The site addressed here, on a bacterial DUF5619 domain-containing protein, poses a problem of mixed chemistry. Aromatic and aliphatic side chains lie among acidic and basic ones, spread over a helix, several strands and the loops between them. An antibody Fv has to cover the nonpolar parts while compensating any polar groups it shields from water.

Target sequence: METCVPLRRDMLVNPVDIRVDDPSLDFAAAKKIADEAARRISPDATLLAWFDRKEGAFSPVWGCSGRAKPSWLVYAESRGGNIVIDINDEAYVFVYLG

Starting Fv sequence: VH: QVQLVQSGSELKKPGASVKVSCKASGYTSTMGDTHWVRQAPGQGLEWMGWILINSGKPTYADDFKGRFVFSLDTSVSTAYLQISSLKAEDTAVYYCARNSDDWDPKEYWGQGTLVTVSS VL: DIVMTQSPLSLPVTPGEPASISCKSSQSLELSGEGINLLAWYLQKPGQSPQLLIYWASNRASGVPDRFSGSGSGTDFTLKISRVEAEDVGVYYCKQELYSGAFGQGTKLEIK

Structure prediction before any mutation:
Amino acid sequence: METCVPLRRDMLVNPVDIRVDDPSLDFAAAKKIADEAARRISPDATLLAWFDRKEGAFSPVWGCSGRAKPSWLVYAESRGGNIVIDINDEAYVFVYLG
Amino acid sequence: QVQLVQSGSELKKPGASVKVSCKASGYTSTMGDTHWVRQAPGQGLEWMGWILINSGKPTYADDFKGRFVFSLDTSVSTAYLQISSLKAEDTAVYYCARNSDDWDPKEYWGQGTLVTVSS
Amino acid sequence: DIVMTQSPLSLPVTPGEPASISCKSSQSLELSGEGINLLAWYLQKPGQSPQLLIYWASNRASGVPDRFSGSGSGTDFTLKISRVEAEDVGVYYCKQELYSGAFGQGTKLEIK
Repeated sequence: METCVPLRRDMLVNPVDIRVDDPSLDFAAAKKIADEAARRISPDATLLAWFDRKEGAFSPVWGCSGRAKPSWLVYAESRGGNIVIDINDEAYVFVYLG
Repeated sequence: QVQLVQSGSELKKPGASVKVSCKASGYTSTMGDTHWVRQAPGQGLEWMGWILINSGKPTYADDFKGRFVFSLDTSVSTAYLQISSLKAEDTAVYYCARNSDDWDPKEYWGQGTLVTVSS
Repeated sequence: DIVMTQSPLSLPVTPGEPASISCKSSQSLELSGEGINLLAWYLQKPGQSPQLLIYWASNRASGVPDRFSGSGSGTDFTLKISRVEAEDVGVYYCKQELYSGAFGQGTKLEIK
């Protein structure tokens, strides 16, 4: 029987932490901030995967398992993801290929 | 519930272009990359590349850089493969596939689209 | 590009006997520090689209009979069928998904 592995910070490799003091922060605003931060690191940064804790949503979907990491994070790593933007202590996480 | 339905077979002359569609139904808003795979008559599977769902950016295998273009139209859940300057050696069945897993690891394949290029 | 090499390329089998197919990659398919090997096995039955059998080296896809098992890590992988049935005929492919998606050449399983 497979189970979901919840995201923990120690699963992220070299995350760039961003604090946004805005209680109305939503996914669209978070993504805009993350895209800007990622492009500062790599102008050609390509979004691979994301996580939204408030909505309990992520992309892409690969399902749950008893693995060491969430499947969307395994996916991002399998595509060469090397830029991790962590907004408000894993409230939103975005992974890019730069 | 999830299905990938590809456009119908094509008969083309050398030098023409073709656009194969791959329409997904039964997906939610979250999906995986679309892969394109070629199979020439009597031959094995060749991975052509993929197009990333979250960016729409394609990656092509080395042998498919140039005349092959992947695109997405997420408003109609459809991926496209366009082949320009068709050659006889492009004669093959072209498959689309997607990694989509609603808590159960599966992979969905289209039925294949036969493209025949002959003078 | 990662090169995938299968052996044998042709595999005649008597029904009820086991079968084994080897797949080797030119580079390790282990995701760095993870213990996850990004290797899949597919079956293409005559006249059909390919179907996923095994993902991440050893996990059976939904609906795949338990006579199919995958094993291996790094660069060396094996698909085993404990007791071949007539419905198992077709071409078996390994495929890697680490940064790209290259297939092996295929192994044609036939009833002899």

Every structure and outcome below is computed, and none comes from a binding measurement. Residues are numbered sequentially along each chain, and those of the antibody are marked heavy or light. Each round is compared with the parent sequence, meaning the best design up to that point.

## Round 1: heavy Pro105

With heavy p.Pro105Tyr, in CDR-H3, the modelled interface improves. The proline has no steady contact with the target, whereas the tyrosine lies against target Trp62. Pairing two aromatic side chains plausibly buries more nonpolar surface, outweighing a lost contact between light Trp56 and target Val74. The change is carried forward.

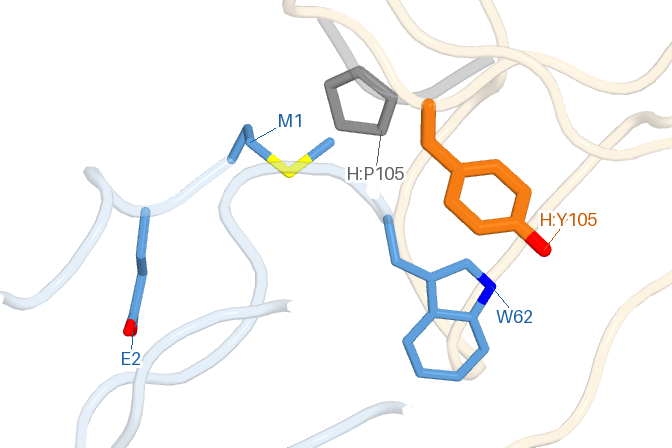
Heavy p.Pro105Tyr, with the old side chain in gray, the new one in orange and target Met1, Glu2 and Trp62 in blue. Here and below, any dashes link polar atoms that lie close in one sampled model; the text counts only contacts that most of the models share.

## Round 2: light Tyr99

Light p.Tyr99Met, in CDR-L3, ranks lower and is discarded. Both residues form a main-chain hydrogen bond with target Ser78, but tyrosine rests on target Ser78 and Gly80, while methionine rests on Arg79 and Gly80. A flat ring may fit this end of the helix better than a flexible chain does.

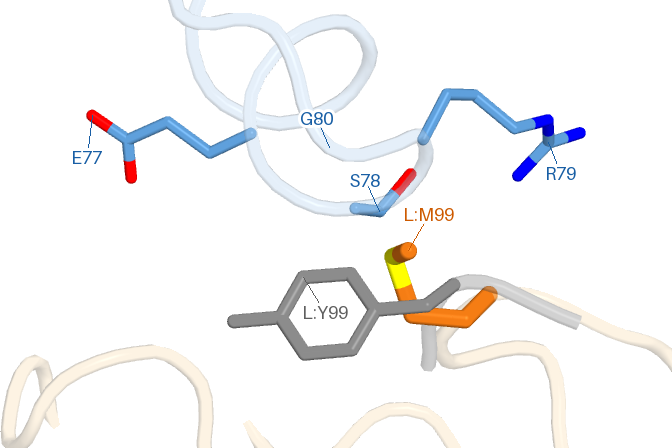
Light p.Tyr99Met beside target Glu77, Ser78, Arg79 and Gly80.

## Round 3: heavy Asp33

Predicted binding is sharply reduced by heavy p.Asp33Gly, in CDR-H1. The aspartate forms a salt bridge with target Arg79 and both touches and hydrogen-bonds to target Tyr75. Glycine only grazes that tyrosine, and contacts around heavy Met31 and Asn54 rearrange. Depriving the polar target groups of their carboxylate partner is the likely cost, and the aspartate stays.

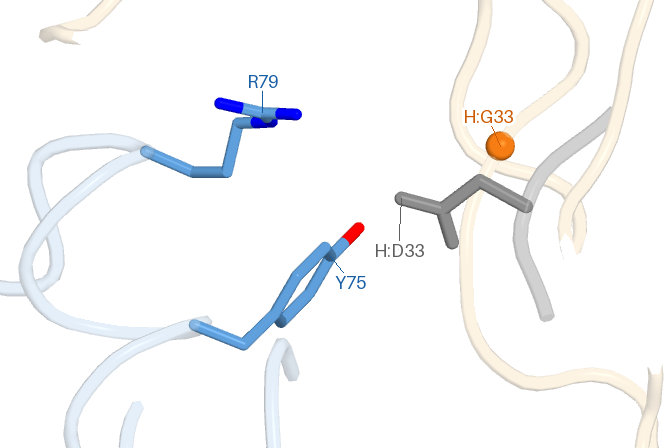
Heavy p.Asp33Gly with target Tyr75 and Arg79.

## Round 4: heavy Asp101

Heavy p.Asp101Ile, in CDR-H3, leaves predicted binding essentially unchanged. Either residue sits against target Val61. Isoleucine might seem the more natural neighbor for a valine, but it picks up no new partner, and the parent sequence is retained.

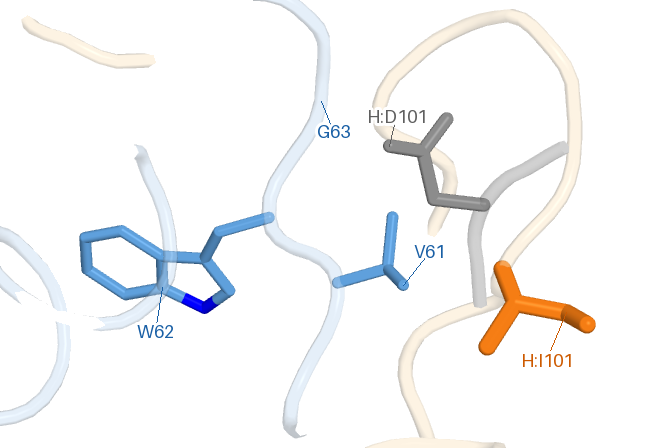
Heavy p.Asp101Ile near target Val61, Trp62 and Gly63.

## Round 5: light Tyr99

Light p.Tyr99Ser is strongly disfavored by the calculation. Serine hardly reaches target Ser78, losing both the main-chain hydrogen bond to it and the packing against target Ser78 and Gly80. Since methionine preserves that bond, a large side chain may help hold the backbone in position. Tyrosine remains.

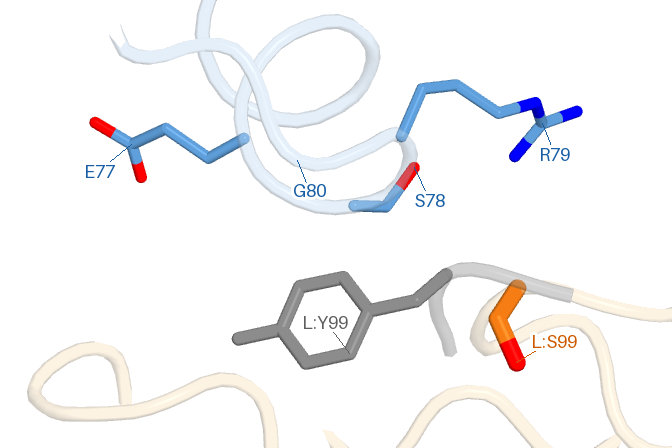
Light p.Tyr99Ser beside target Glu77, Ser78, Arg79 and Gly80.

## Round 6: light Asn59

In CDR-L2, light p.Asn59Asp is computed to be favorable. Asparagine has no stable target partner, but the similarly sized aspartate forms a salt bridge with target Arg67. The added charge is the simplest explanation, although the heavy chain also adjusts: its Ser29 and Met31 take over contacts with target Leu47, Leu48 and Ser59 from its Asn54. This design becomes the parent sequence.

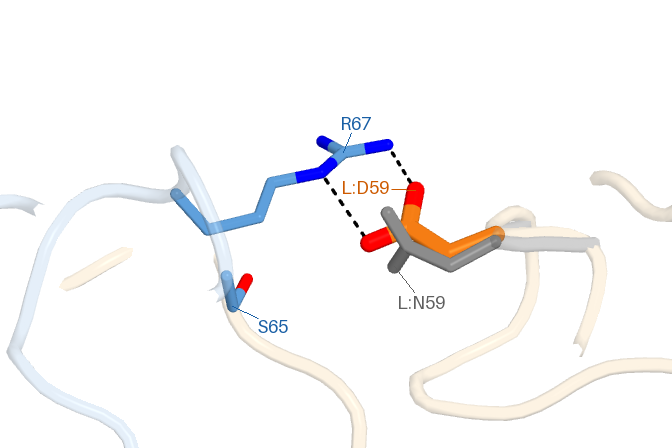
Light p.Asn59Asp with target Ser65 and Arg67, the old binder superimposed on the new pose.

## Round 7: light Asp59

The modelled interface deteriorates with light p.Asp59Gln. Glutamine touches and hydrogen-bonds to target Ser65, but the salt bridge to target Arg67 disappears and the heavy-chain adjustment largely reverses. With both neutral amides ranking below aspartate, negative charge appears to be what counts here. Aspartate is kept.

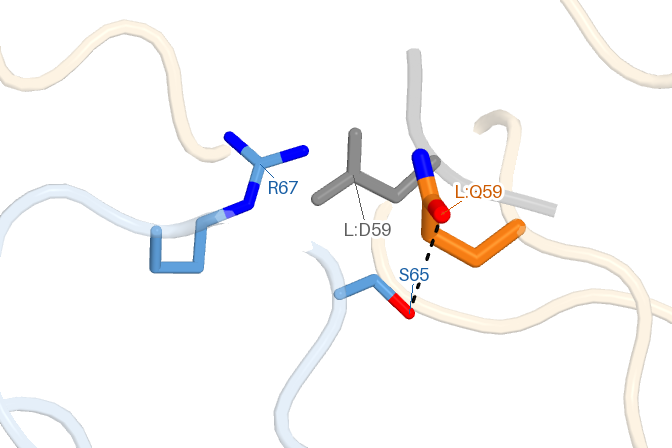
Light p.Asp59Gln with target Ser65 and Arg67.

## Round 8: light Leu98

Light p.Leu98Arg, in CDR-L3, is computed to be unfavorable and is dropped. Leucine merely brushes target Ser78, and arginine does little more with target Glu77 and Ser78. The cost probably falls next door, where light Tyr99 loses its main-chain bond to target Ser78 and its contact with target Gly80. A residue with little contact of its own can still matter to its neighbor.

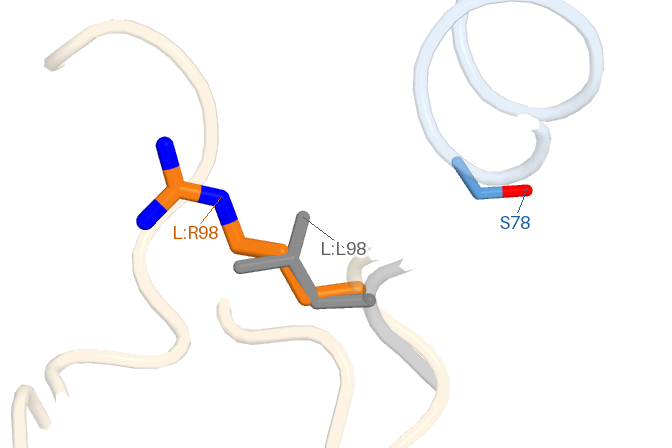
Light p.Leu98Arg near target Ser78.

## Round 9: heavy Asp33

Heavy p.Asp33Glu ranks level with the parent sequence and is not adopted. Glutamate reproduces the salt bridge to target Arg79 and the hydrogen bond and packing with target Tyr75, while some surrounding contacts shift. Set beside the glycine result, this suggests that the carboxylate matters more than the length of its stem.

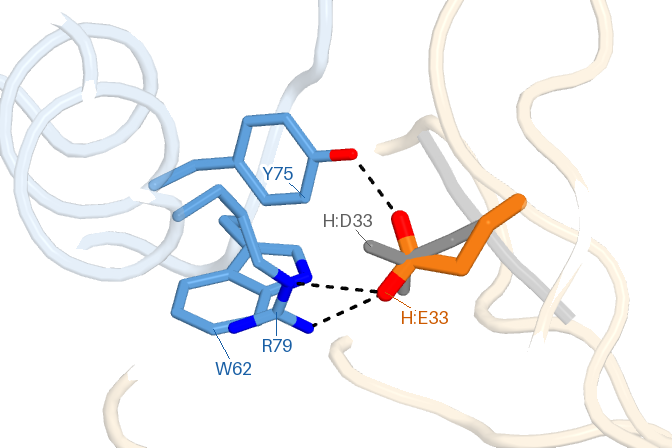
Heavy p.Asp33Glu with target Trp62, Tyr75 and Arg79.

## Round 10: heavy Lys57 and Tyr105, light Glu34

Predicted binding is improved by heavy p.Lys57Arg / heavy p.Tyr105Pro / light p.Glu34Ser. In CDR-H2, lysine simply rests on target Thr46. Arginine keeps that contact, adds a hydrogen bond to it, lies against target Leu97 and hydrogen-bonds to the backbone of target Asp44, Leu97 and Gly98. Its guanidinium group suits such a site because it donates hydrogen bonds in several directions.

The restored heavy Pro105 now meets target Trp62 and Gly63, so the tryptophan stays covered without the tyrosine. In CDR-L1, serine gives up the glutamate's packing on target Lys69 and only skims that loop. The arginine is a plausible source of the gain, but no variant separates the three changes. All are carried forward.

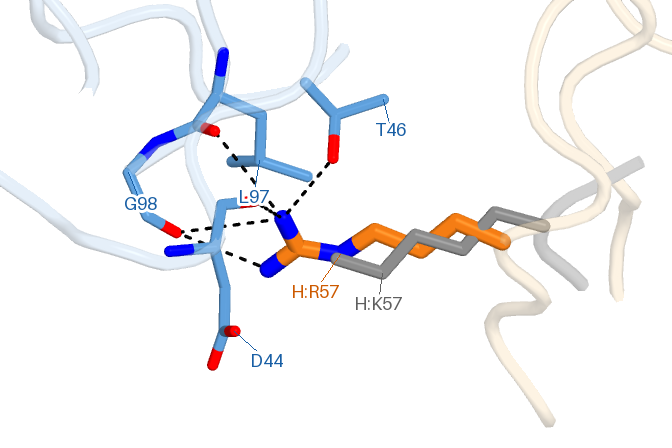
Heavy p.Lys57Arg with target Asp44, Thr46, Leu97 and Gly98.

## Round 11: light Leu31

The calculation is indifferent to light p.Leu31Ile, in CDR-L1. Both isomers lie against target Val74 and Glu77. Isoleucine also reaches target Ser78, but light Tyr99 stops packing there, so the exchange may simply balance. Leucine stays.

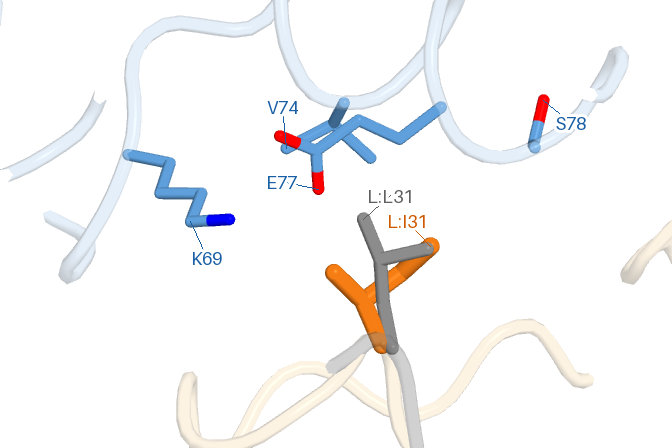
Light p.Leu31Ile with target Lys69, Val74, Glu77 and Ser78.

## Round 12: heavy Asp102, Trp103 and Pro105

Heavy p.Asp102Ser / p.Trp103Tyr / p.Pro105Leu, all in CDR-H3, leaves predicted binding about the same. Serine keeps the main-chain bond to target Gly63 but not the one to Val61. Tyrosine holds the tryptophan's contacts with target Phe58 and Val61 and adds target Cys4 and Cys64, with a main-chain bond to the latter. Leucine still meets target Trp62, though light Leu52 and Tyr55 no longer do. Gains and losses may cancel, and the parent sequence stands.

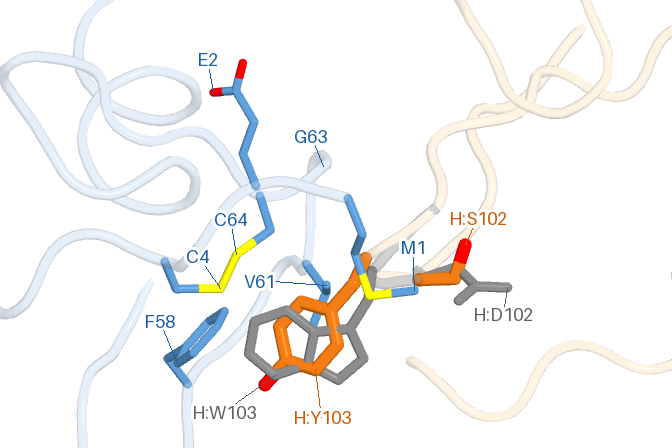
Heavy p.Trp103Tyr / p.Asp102Ser with target residues including Cys4, Phe58, Val61, Gly63 and Cys64.

## Round 13: heavy Asp102, light Ser34 and Ile36

The combination heavy p.Asp102Ile / light p.Ser34Met / light p.Ile36Arg ranks far lower and is discarded. Heavy Ile102 trades the aspartate's main-chain bonds to target Val61 and Gly63 for packing on target Trp62, Ser71 and Val74, and light Met34 also reaches that valine. Where light Ile36 rests on target Arg67 and Val74, arginine brings two positive charges together. The pose as a whole shifts. Repulsion and lost backbone pairing are both credible causes, but their shares cannot be separated.

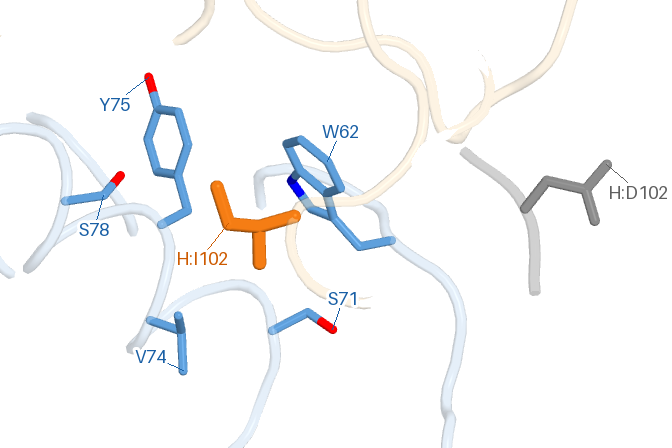
Heavy p.Asp102Ile with target Trp62, Ser71, Val74, Tyr75 and Ser78, the old binder superimposed on the new pose.

## Round 14: light Glu97

Light p.Glu97Asp, in CDR-L3, is computed to be roughly neutral. Both acids make only glancing contact with target Ser78 and Arg79, so shortening the side chain probably has little to disturb. The change is not kept.

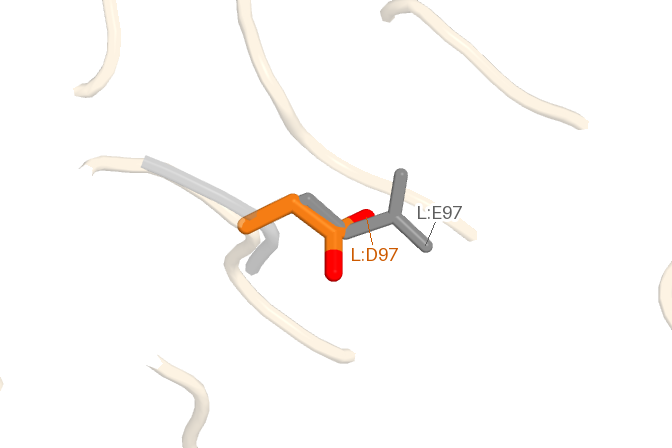
Light p.Glu97Asp, with no target residue close enough to be drawn.

## Round 15: heavy Trp103

With heavy p.Trp103Met, the modelled interface neither improves nor deteriorates appreciably. Tryptophan leans on target Phe58 and Val61, while methionine lies along target Val61, Gly63 and Cys64. The large aromatic ring seems dispensable, although it remains in the parent sequence.

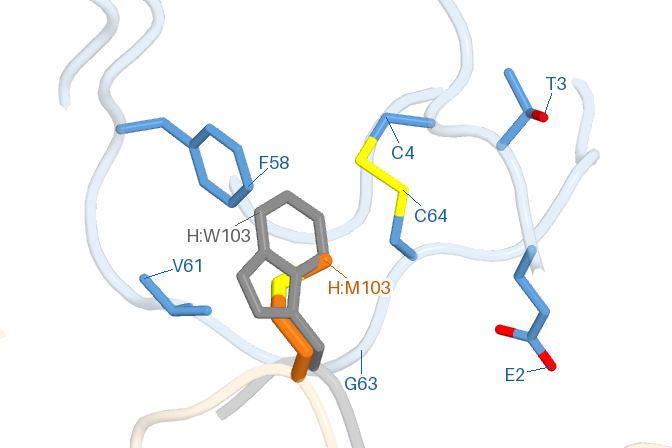
Heavy p.Trp103Met with target residues including Phe58, Val61, Gly63 and Cys64.

## Round 16: heavy Trp103 and Lys106, light Glu97

Heavy p.Trp103Tyr / heavy p.Lys106Thr / light p.Glu97Asp ranks alongside the parent sequence. Tyrosine adds target Cys64 to the tryptophan's contacts, and threonine, like lysine, scarcely touches target Trp62. Light Asp97 now forms a salt bridge with target Arg79, but heavy His35 loses its hydrogen bond to the same arginine. Exchanging one polar partner for another may bring no net benefit. None of these changes is retained.

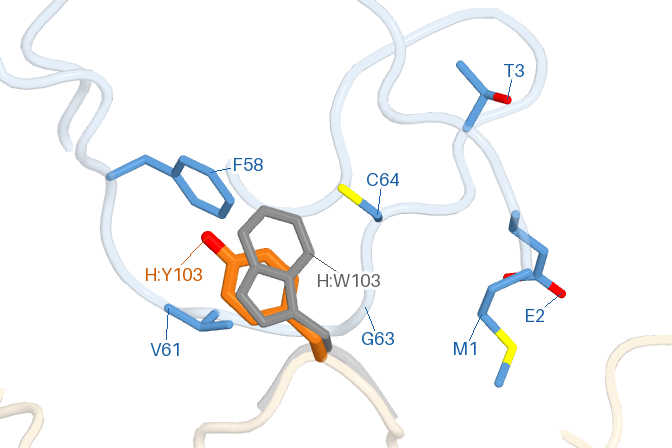
Heavy p.Trp103Tyr with target residues including Phe58, Val61, Gly63 and Cys64.

## Round 17: heavy Trp103

Predicted binding is about unchanged by heavy p.Trp103Lys, which is not adopted. Lysine gives up the packing on target Phe58 and Val61 and only grazes target Met1, Val61, Gly63 and Cys64. The contacts do not explain why this loss costs so little.

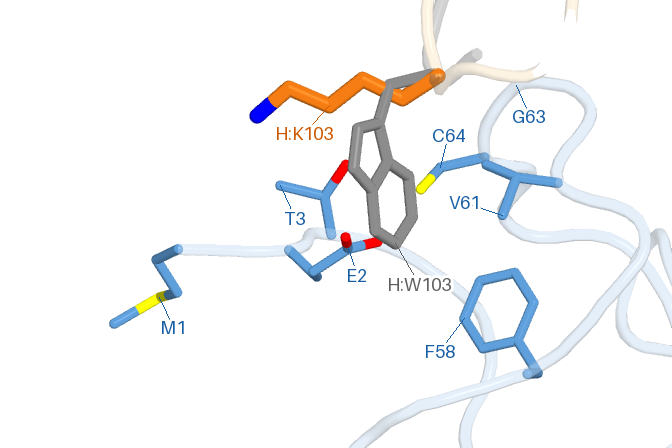
Heavy p.Trp103Lys with target residues including Met1, Phe58, Val61, Gly63 and Cys64.

## The resulting design

The best design is that of round 10, which ranks far higher than the start and has a confidently predicted interface. It carries heavy p.Lys57Arg / light p.Glu34Ser / light p.Asn59Asp, with heavy position 105 back at its original proline.

Final Fv sequence: VH: QVQLVQSGSELKKPGASVKVSCKASGYTSTMGDTHWVRQAPGQGLEWMGWILINSGRPTYADDFKGRFVFSLDTSVSTAYLQISSLKAEDTAVYYCARNSDDWDPKEYWGQGTLVTVSS VL: DIVMTQSPLSLPVTPGEPASISCKSSQSLELSGSGINLLAWYLQKPGQSPQLLIYWASDRASGVPDRFSGSGSGTDFTLKISRVEAEDVGVYYCKQELYSGAFGQGTKLEIK

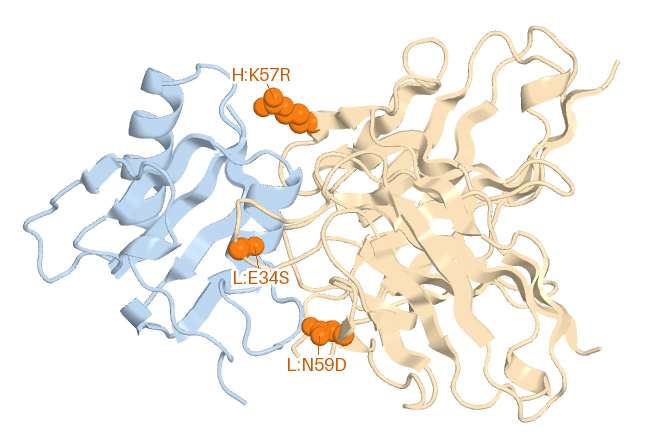
The whole final complex, with the target in pale blue, the binder in pale orange and side chains that differ from the start as orange spheres.

The predictions favor a binder that meets the target's arginines with carboxylates: aspartate or glutamate at heavy 33 for target Arg79 and Tyr75, and aspartate at light 59 for target Arg67. At light 99, against target Ser78 and Gly80, they prefer tyrosine to methionine and especially to serine. Arginine at heavy 57, bonding to the target's backbone, and serine at light 34 belong to a favored combination, though neither is tested alone.

Around these positions, the modelled interface covers target Trp62 with heavy Pro105 and light Leu52, Tyr55 and Trp56, and target Val74 with light Leu31, Ile36 and Trp56. Heavy 101 and 103 accept quite different side chains, and light 31 and 97 accept conservative changes, without predicted gain.

The calculation disfavors removing the acid at heavy 33 or light 59, shrinking light Tyr99, or placing arginine beside it at light 98. On the weaker evidence of a combined change, it also argues against putting positive charge near target Arg67 or disturbing the backbone pairing between heavy Asp102 and target Val61 and Gly63.